Mutations in a minibinder against a Phascolarctobacterium DUF4145 domain-containing protein

The target was the DUF4145 domain-containing protein from Phascolarctobacterium.

Target sequence: MASGFSFLRTQFPGLEKTGEFAERYLYSDSNSCLFKLGLLCEDIVNKMFDFDNIAMPYQMKDTLVNKIRLLENEEYITEDLARIMHRLRLGGNEARHEGTDSLQTNPASGLRICAKAAIYRALWQAGLLP

Starting binder: MKYKKSRPFSLLFNLILIRIFIFESDEIPEDLREKGKKLFDEGKKYFENPEGMDGIDDDFVDEVDEFIKELLKALD

Co-folded model of the target and the binder:
């Protein structure tokens, strides 16, 4: 049965599964959904490094935050994409700390917020969400 | 280096985000949601088969990047 992620099945079955898990956990386990979105972001970043044979400078620790910074600084990704990736990287931890009431008291809302958090964190900070 | 080396994976990431965030959101203007769905339906074809990635149109990647920028600006 085709899912919205079935286009990934042939080449990127790991990404297909991660996307399906993130969507499937929407109402049952919002922390797992947010964790999967962070893993999705990290997997994509690592694929970019492998595809272009990018190496971290000796002075930079091999961390996701530094990888995203390098991709942006070397113009492998746009500024907008880098901001989304950073929000996905931080969204789970910040969702647990900053949105604790809404996520902890309403797991289904928390999952939708976490699934939307990277893109919609800009919405929240711009005051467009209630 | 130039965006073009990593562009298949930046496009892929944006398509996955569109699928997750755009398709089921009632909080996004309808015209942006429909545009995102159209871009997703067009873009996913590049990734269904290995040879499709070799044919990725740079103008399409730019169009998706501009959509993301448009979305963020509309929500600002």
């Amino acid at each position: 049965m085709a899912s919205g992620f079935s286009f990934l099945r042939t080449q990127f079955p790991g990404l297909e599964k991660t996307g399906e898990f993130a969507e499937r956990y929407l109402y049952s386990d919002s922390n797992s959904c947010l964790f999967k979105l962070g893993l999705l972001c990290e997997d994509i970043v690592n694929k970019m490094f492998d595809f272009d044979n990018i190496a971290m400078p000796y002075q930079m620790k091999d961390t996701l935050v530094n990888k995203i910074r390098l991709l942006e600084n070397e113009e492998y990704i746009t500024e907008d994409l880098a901001r989304i990736m950073h929000r996905l990287r931080l969204g789970g931890n910040e969702a647990r700390h900053e949105g604790t009431d809404s996520l902890q008291t309403n797991p289904a809302s928390g999952l939708r917020i976490c699934a939307k958090a990277a893109i919609y964190r800009a919405l929240w900070q711009a005051g467009l969400l209630p | 280096m130039k965006y073009k080396k990593s562009r298949p994976f930046s496009l892929l990431f944006n398509l996955i985000l569109i699928r997750i965030f755009i398709f089921e959101s009632d909080e996004i203007p309808e015209d942006l949601r429909e545009k995102g769905k159209k871009l997703f339906d067009e873009g996913k074809k590049y990734f269904e088969n290995p040879e499709g990635m070799d044919g990725i149109d740079d103008d399409f990647v730019d169009e998706v990047d501009e959509f993301i920028k448009e979305l963020l600006k509309a929500l600002d």

All structures and binding outcomes described here were computed, and none was measured.

(1) R19E/I20G, in helix 1, ranked about the same as the starting design, which remained the running best. Binder R19 had formed a salt bridge with target E23 and lain against target G4 and F5, whereas glutamate kept only the G4 contact. Glycine gave up the contact of binder I20 with target F5. The binder shifted and its I16 reached target F5, which may have offset these losses.

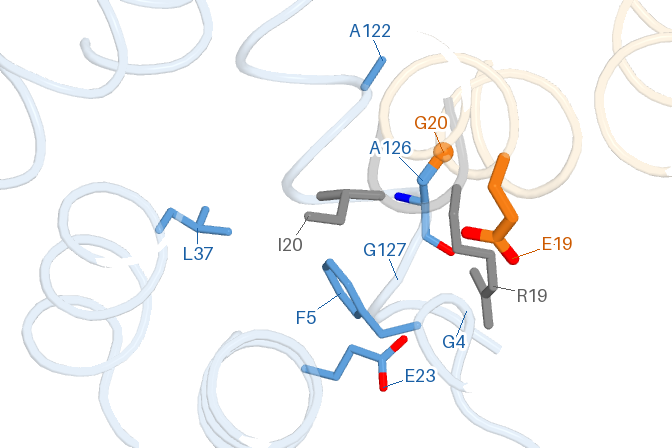
R19E/I20G, with old side chains in gray, new ones in orange, and target residues, including G4, F5 and E23, in blue. Throughout, dashed lines are the polar contacts of just the one model drawn; a bond that most other predictions lack is treated as absent in the text.

(2) Y3R/K69S came out level with the running best in the prediction. Binder position 3, in the N-terminal loop, exchanged a glancing contact with target Y76 for an equally faint one with F51. In helix 4, the new serine formed a hydrogen bond to target D80, which lysine had only grazed, but the added bond brought no evident net benefit.

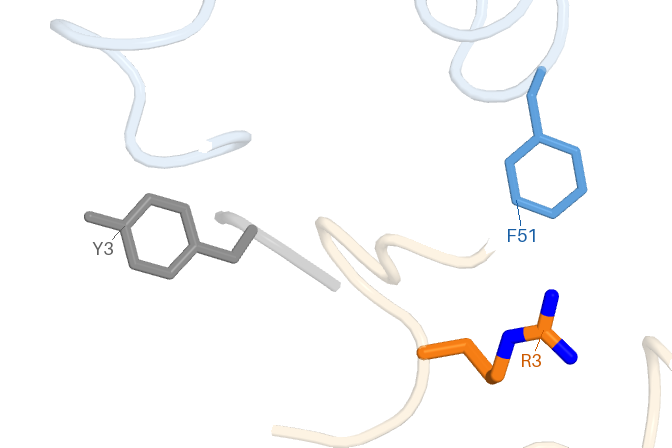
Y3R beside target F51, with the old binder laid onto the new pose.

(3) E24D/F47R ranked worse than the running best. Shortening binder loop residue 24 withdrew a negative charge from beside target E23, which would ordinarily help. In helix 2, arginine still met target F7 but lacked the backbone hydrogen bond that binder F47 had made to target Q11. The binder also moved, separating its L12 from target F7 and I44 and its I16 from target L40. These losses plausibly outweighed any relief of repulsion.

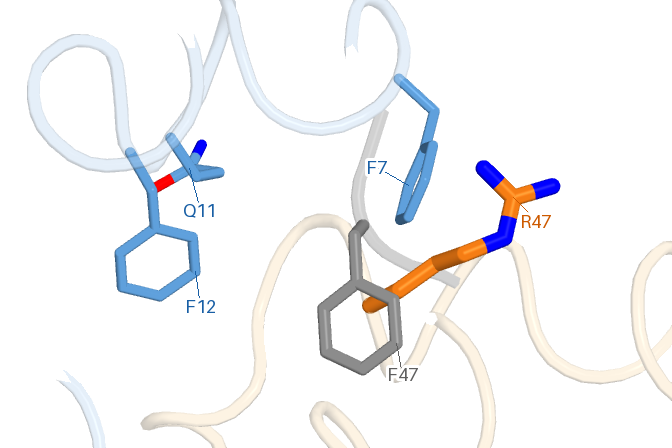
F47R with target F7, Q11 and F12.

(4) By the model, M1R/D76V was about as likely to bind as the running best. Both mutations lay at the binder's termini: M1 had only brushed target E75, and R1, D76 and V76 had no steady partner. Contacts of binder L17 with target I84 and binder L72 with target D80 disappeared at no apparent cost.

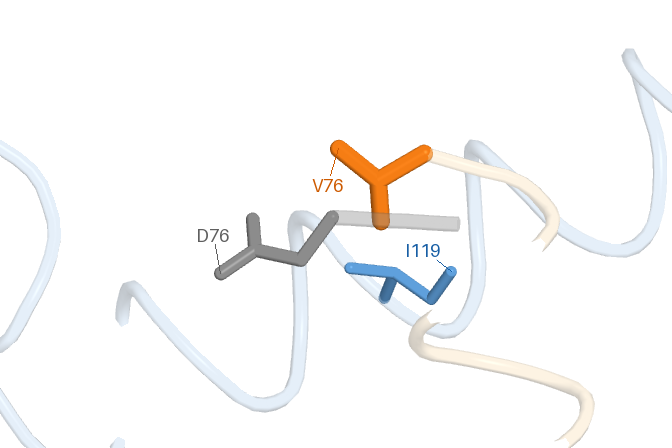
D76V near target I119, with the old binder superposed on the new pose.

(5) F9N/E48F/D76Q came out far behind in the prediction. Binder F9, in helix 1, had nestled among target F12, K47, M48 and F51, of which the smaller, polar asparagine reached only M48. Binder position 48 in helix 2 stayed against target F7, and the terminal glutamine met target I119. Loss of the aromatic ring from a largely nonpolar site was the likeliest cause, although F9N was not tested alone.

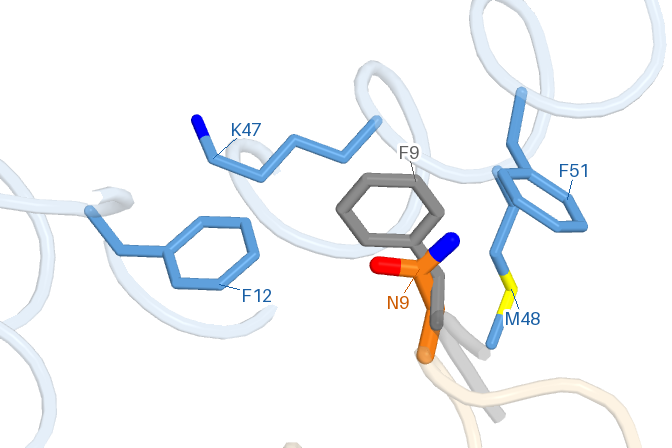
F9N among target F12, K47, M48 and F51.

(6) S6F/R19S/N49L was less likely to bind than the running best, by the model. Binder loop residue S6 had hydrogen-bonded to target D52 through both backbone and side chain. Phenylalanine spread over target M48, F51, D52, I54 and Y76 but made neither bond. Binder S19 traded the salt bridge with target E23 for a hydrogen bond to the target G4 backbone, while binder L49 kept the backbone bond to target Q11. Since the salt bridge had been dispensable in mutant 1, the lost bonds to D52 seemed the more probable cause.

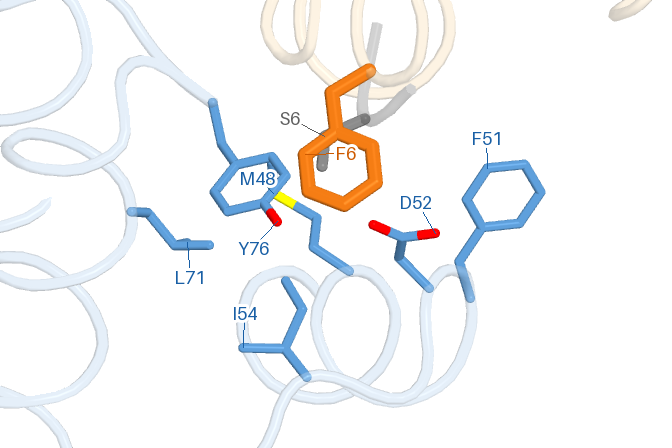
S6F with target M48, F51, D52, I54 and Y76.

(7) F9D/K69Y ranked far worse. The binder could not be placed on the target with confidence, so no new contacts could be assigned. Binder K69 had been at the fringe of the interface, whereas F9 had sat among target F12, K47, M48 and F51. Burying a carboxylate is costly, which made F9D the stronger suspect.

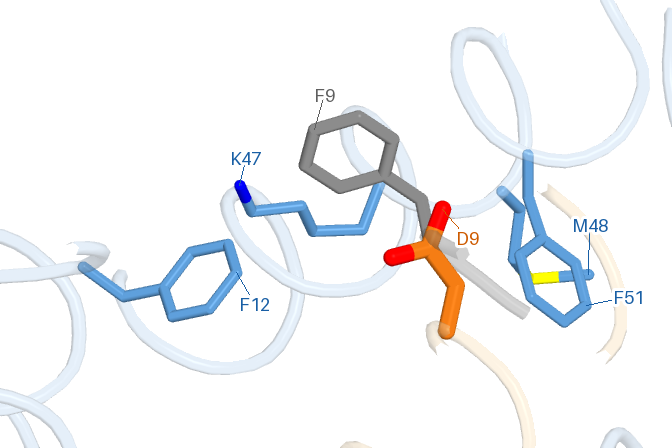
F9D with target F12, K47, M48 and F51.

(8) The prediction put F9D/E27N/M53G far behind the running best, again with no reliable placement of the binder. Binder loop residue E27 had made no lasting contact, while M53 in helix 3 had rested on target F12. Removing the methionine may have contributed, but the mutation shared with mutant 7 pointed to F9D.

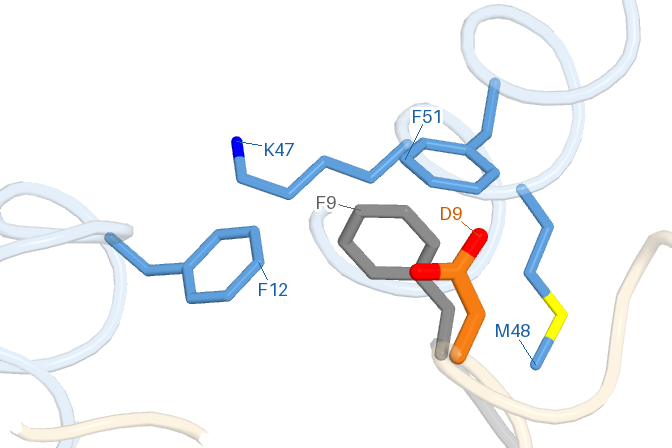
The F9D mutation of this mutant, shown with target F12, K47, M48 and F51.

(9) E24D/K69H ranked better and became the running best, so both mutations were carried forward. Where lysine had scarcely reached target D80, histidine both lay against it and hydrogen-bonded to it. Binder D24 remained near the like charge of target E23, and binder F21 gained a contact with target L37. Serine had bonded to D80 without benefit in mutant 2, so the added packing of the histidine ring may have mattered, although neither mutation was isolated.

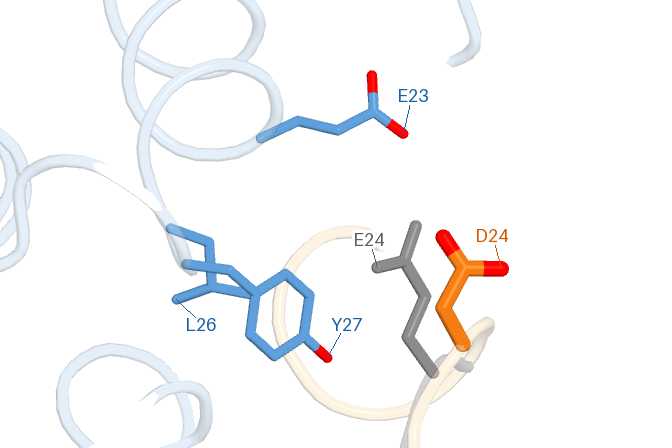
E24D with target E23, L26 and Y27.

(10) Y3D/F13V/L72I came out behind the new running best in the prediction. Binder F13, in helix 1, had filled a hydrophobic site lined by target L40, I44, L81, I84, M85 and L88; valine reached only I44, L81 and M85. Binder position 3 lost its contacts with target I77 and T78, and position 72 in helix 4 kept target D80 but lost I84. Each mutation thinned the packing, and the underfilled site at position 13 probably mattered most.

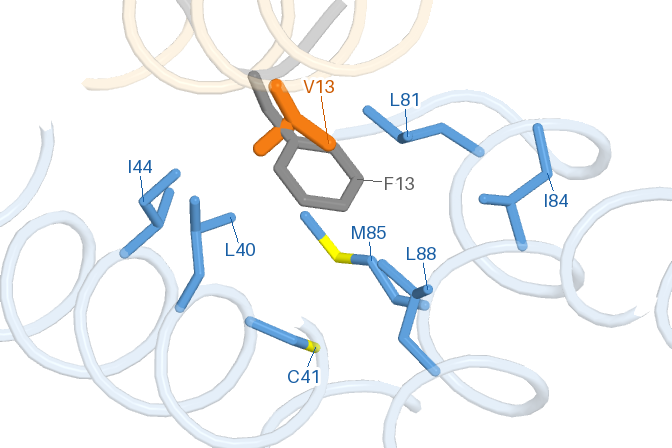
F13V among target L40, I44, L81, I84, M85 and L88.

(11) R19P/I20R/E27R left the ranking essentially unchanged and was not kept. Proline gave up the contacts with target G4, F5 and E23, binder position 20 moved from target F5 to E23, and binder R27 only skimmed target G127. As in mutant 1, the pose shifted and binder I16 met target F5, suggesting that this end of helix 1 could settle in more than one way.

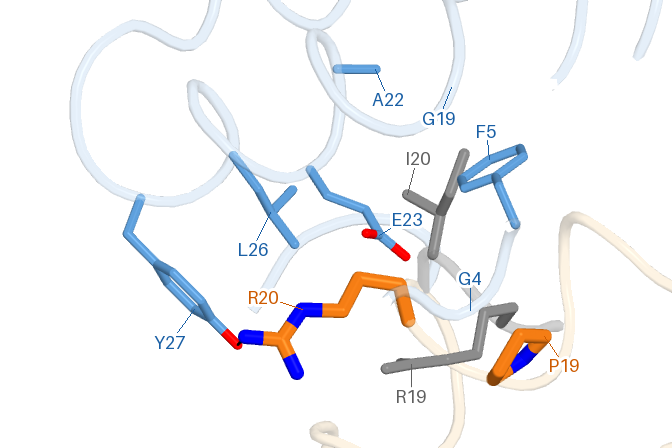
I20R and R19P with target residues including G4, F5, A22 and E23.

(12) D26T/I68A was neither more nor less likely to bind, by the model, and the running best stood. Binder loop position 26 had no stable contact before or after, and I68 in helix 4 had made only slight contact with target D80 and I84. Little was therefore given up, although binder L17 parted from target I84.

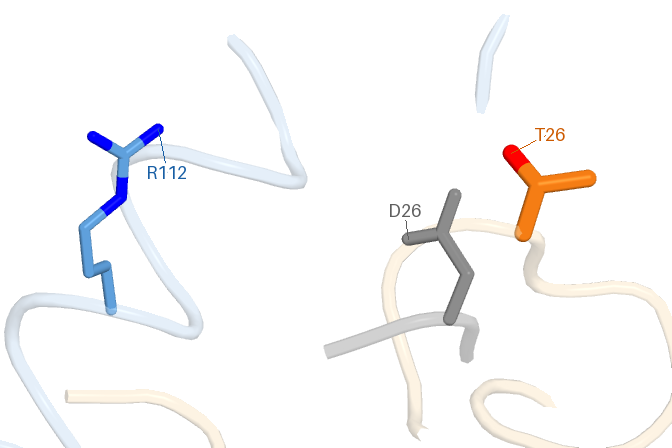
D26T with target R112.

(13) K2H/S6W/F40L ranked worse than the running best. Binder H2 gained a hydrogen bond to target E75, and leucine at position 40 in helix 2 still touched target F7. Tryptophan retained a hydrogen bond to target D52 but lost serine's backbone bond to it, and binder P8 left target F51. Together with mutant 6, this suggested that a bulky ring at position 6 disturbed the seating of the loop.

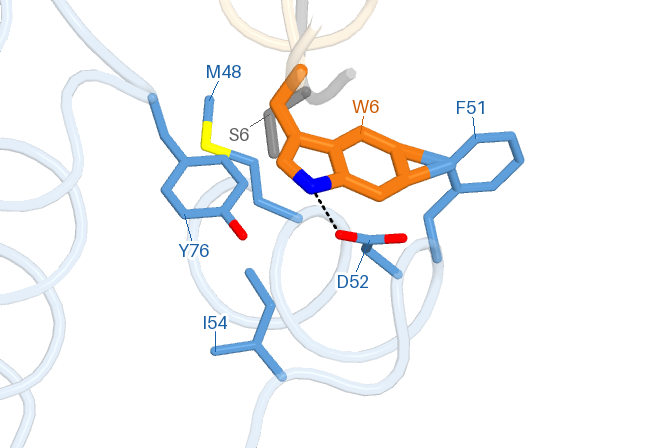
S6W with target M48, F51, D52, I54 and Y76.

(14) By the model, R19E/F21V/L75V was less likely to bind. Glutamate replaced the salt bridge to target E23 with a like-charge pairing. Binder F21 in helix 1 had contacted target L26, L37 and C114, and binder L75 in helix 4 had contacted target K116 and Y120; in the altered pose, both valines met target W124 instead. R19E had been tolerated in mutant 1, where it did not approach E23, so repulsion, reduced packing or both could have been responsible here.

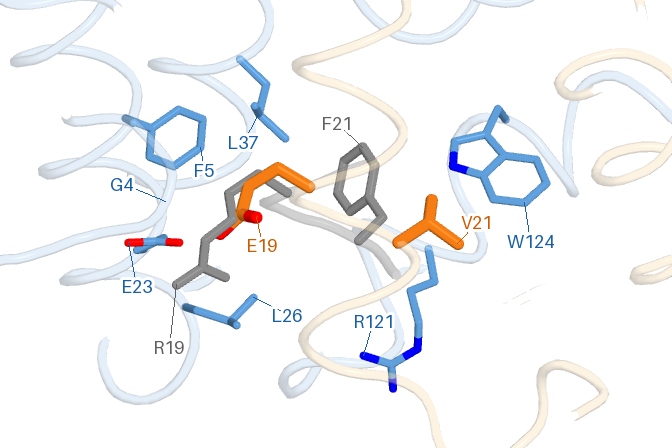
F21V and R19E with target residues including E23, L26, L37 and W124.

(15) F47L/L72A fell far behind in the prediction. Leucine preserved both the contact with target F7 and the backbone hydrogen bond to target Q11. Alanine at binder position 72 lost target D80 and I84 and touched I113 instead, while binder Y3 and P8 came away from target T78 and F51, respectively. Truncating L72 may have loosened helix 4, but the contacts did not fully explain so large a drop.

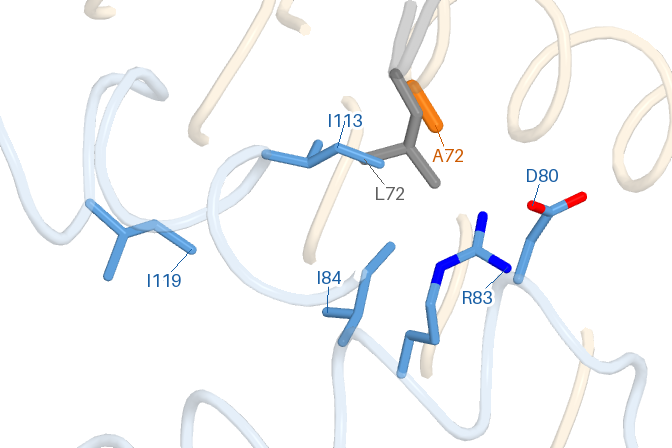
L72A with target residues including D80, I84 and I113.

(16) I16E/F21I was far less likely to bind than the running best, by the model. Binder I16, in helix 1, had lain against target L8 and L40. Glutamate occupied the same place and also reached target F5, leaving a charge among nonpolar side chains, probably at a high cost in lost hydration. Isoleucine at binder position 21 lost target L26, L37 and C114, which may have added to the effect.

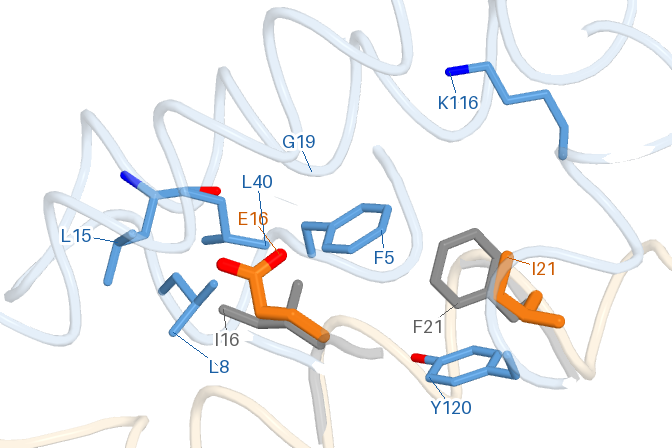
F21I and I16E with target residues including F5, L8, L40 and K116.

(17) N14M/F21R/L72Y came out ahead in the prediction, and these mutations joined E24D/K69H in the running best. In helix 1, methionine settled against target L81, which asparagine had hardly reached. With the binder repositioned, its R21 met target G127 in place of L26, L37 and C114, and its Y72 rested on target I84 but no longer on D80. Extending the hydrophobic face toward L81 was a plausible source of the gain, but the individual contributions could not be separated.

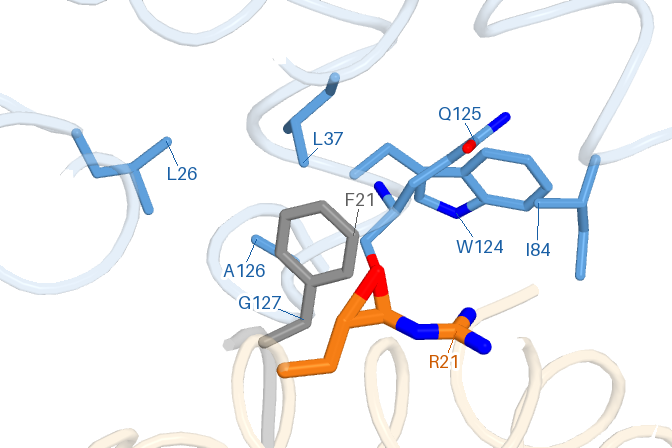
F21R with target residues including L26, L37 and G127.

(18) K5E/L12A ranked worse than this running best. Binder L12, in helix 1, had fitted against target L8, F12 and I44, whereas alanine only grazed L8. The backbone hydrogen bonds from binder F47 and N49 to target Q11 also disappeared. Binder loop residue E5 gained a contact with target F51 and a backbone bond to target D52, apparently too little to make up for the missing leucine.

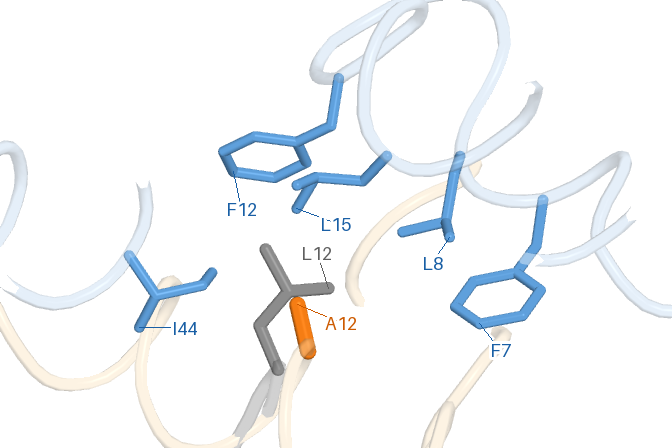
L12A with target F7, L8, F12, L15 and I44.

(19) In the prediction, K5E/F13M/I20G came out far behind. Methionine kept only target I44 and M85 from the broad site that binder F13 had filled. Binder E5 now sat near the like charge of target D52, glycine lost target F5 and A22, and binder L12 and I16 slipped from some of their partners. I20G had been tolerated in mutant 1, so poorer filling at position 13, perhaps compounded by repulsion, was the more likely explanation.

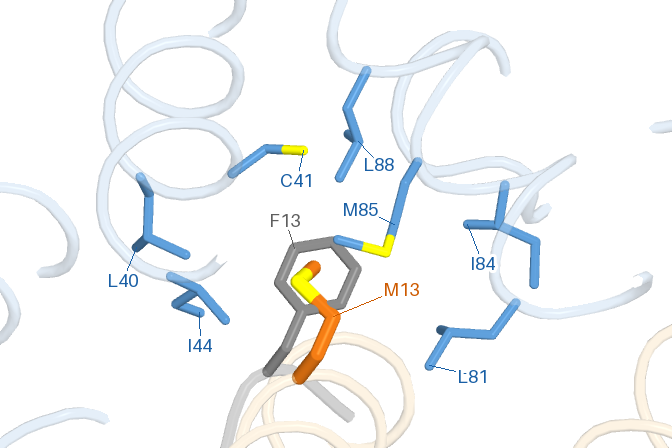
F13M among target L40, I44, L81, I84, M85 and L88.

The best design overall was mutant 17, which carried N14M/F21R/E24D/K69H/L72Y relative to the start. It ranked better than the starting design, and its interface was predicted with confidence.

Final binder: MKYKKSRPFSLLFMLILIRIRIFDSDEIPEDLREKGKKLFDEGKKYFENPEGMDGIDDDFVDEVDEFIHELYKALD

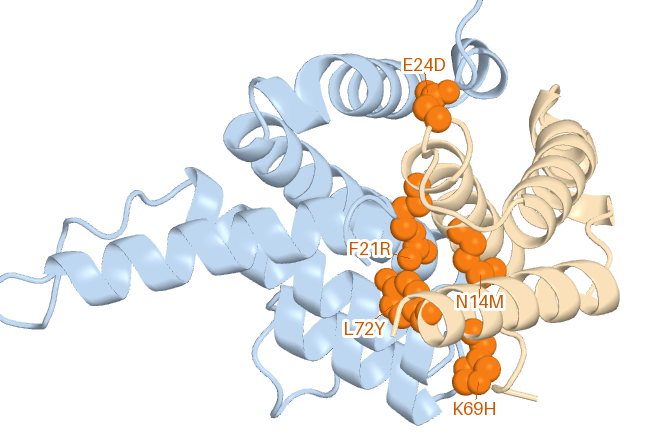
The final complex, with the target in pale blue, the binder in pale orange and the side chains that differ from the start as orange spheres.

For this target, the predictions favored a binder whose helix 1 presented large hydrophobic side chains, although every mutant combined mutations and the role of each position was therefore inferred. Phenylalanine suited binder position 9, against target F12, M48 and F51, and position 13, in the site formed by target L40, I44, L81, I84, M85 and L88. Aliphatic binder residues L12 and I16 covered the adjoining surface around target L8, and binder M14 extended the face to target L81.

Around this core, the predictions favored a small hydrogen-bonding serine at binder position 6, facing target D52. In helix 4, they favored histidine at position 69 against target D80 and a large side chain, leucine or tyrosine, at position 72 against target I84. The best design also kept binder F47 on target F7, along with the backbone bonds to target Q11. Binder positions 19 and 20, loop positions 26 and 27 and the terminal residues tolerated change, and position 21 did not have to be aromatic. The changes to avoid, by the model, were polar or charged residues at binder positions 9 and 16, smaller side chains at 12, 13 and 72, and bulky aromatic rings at 6.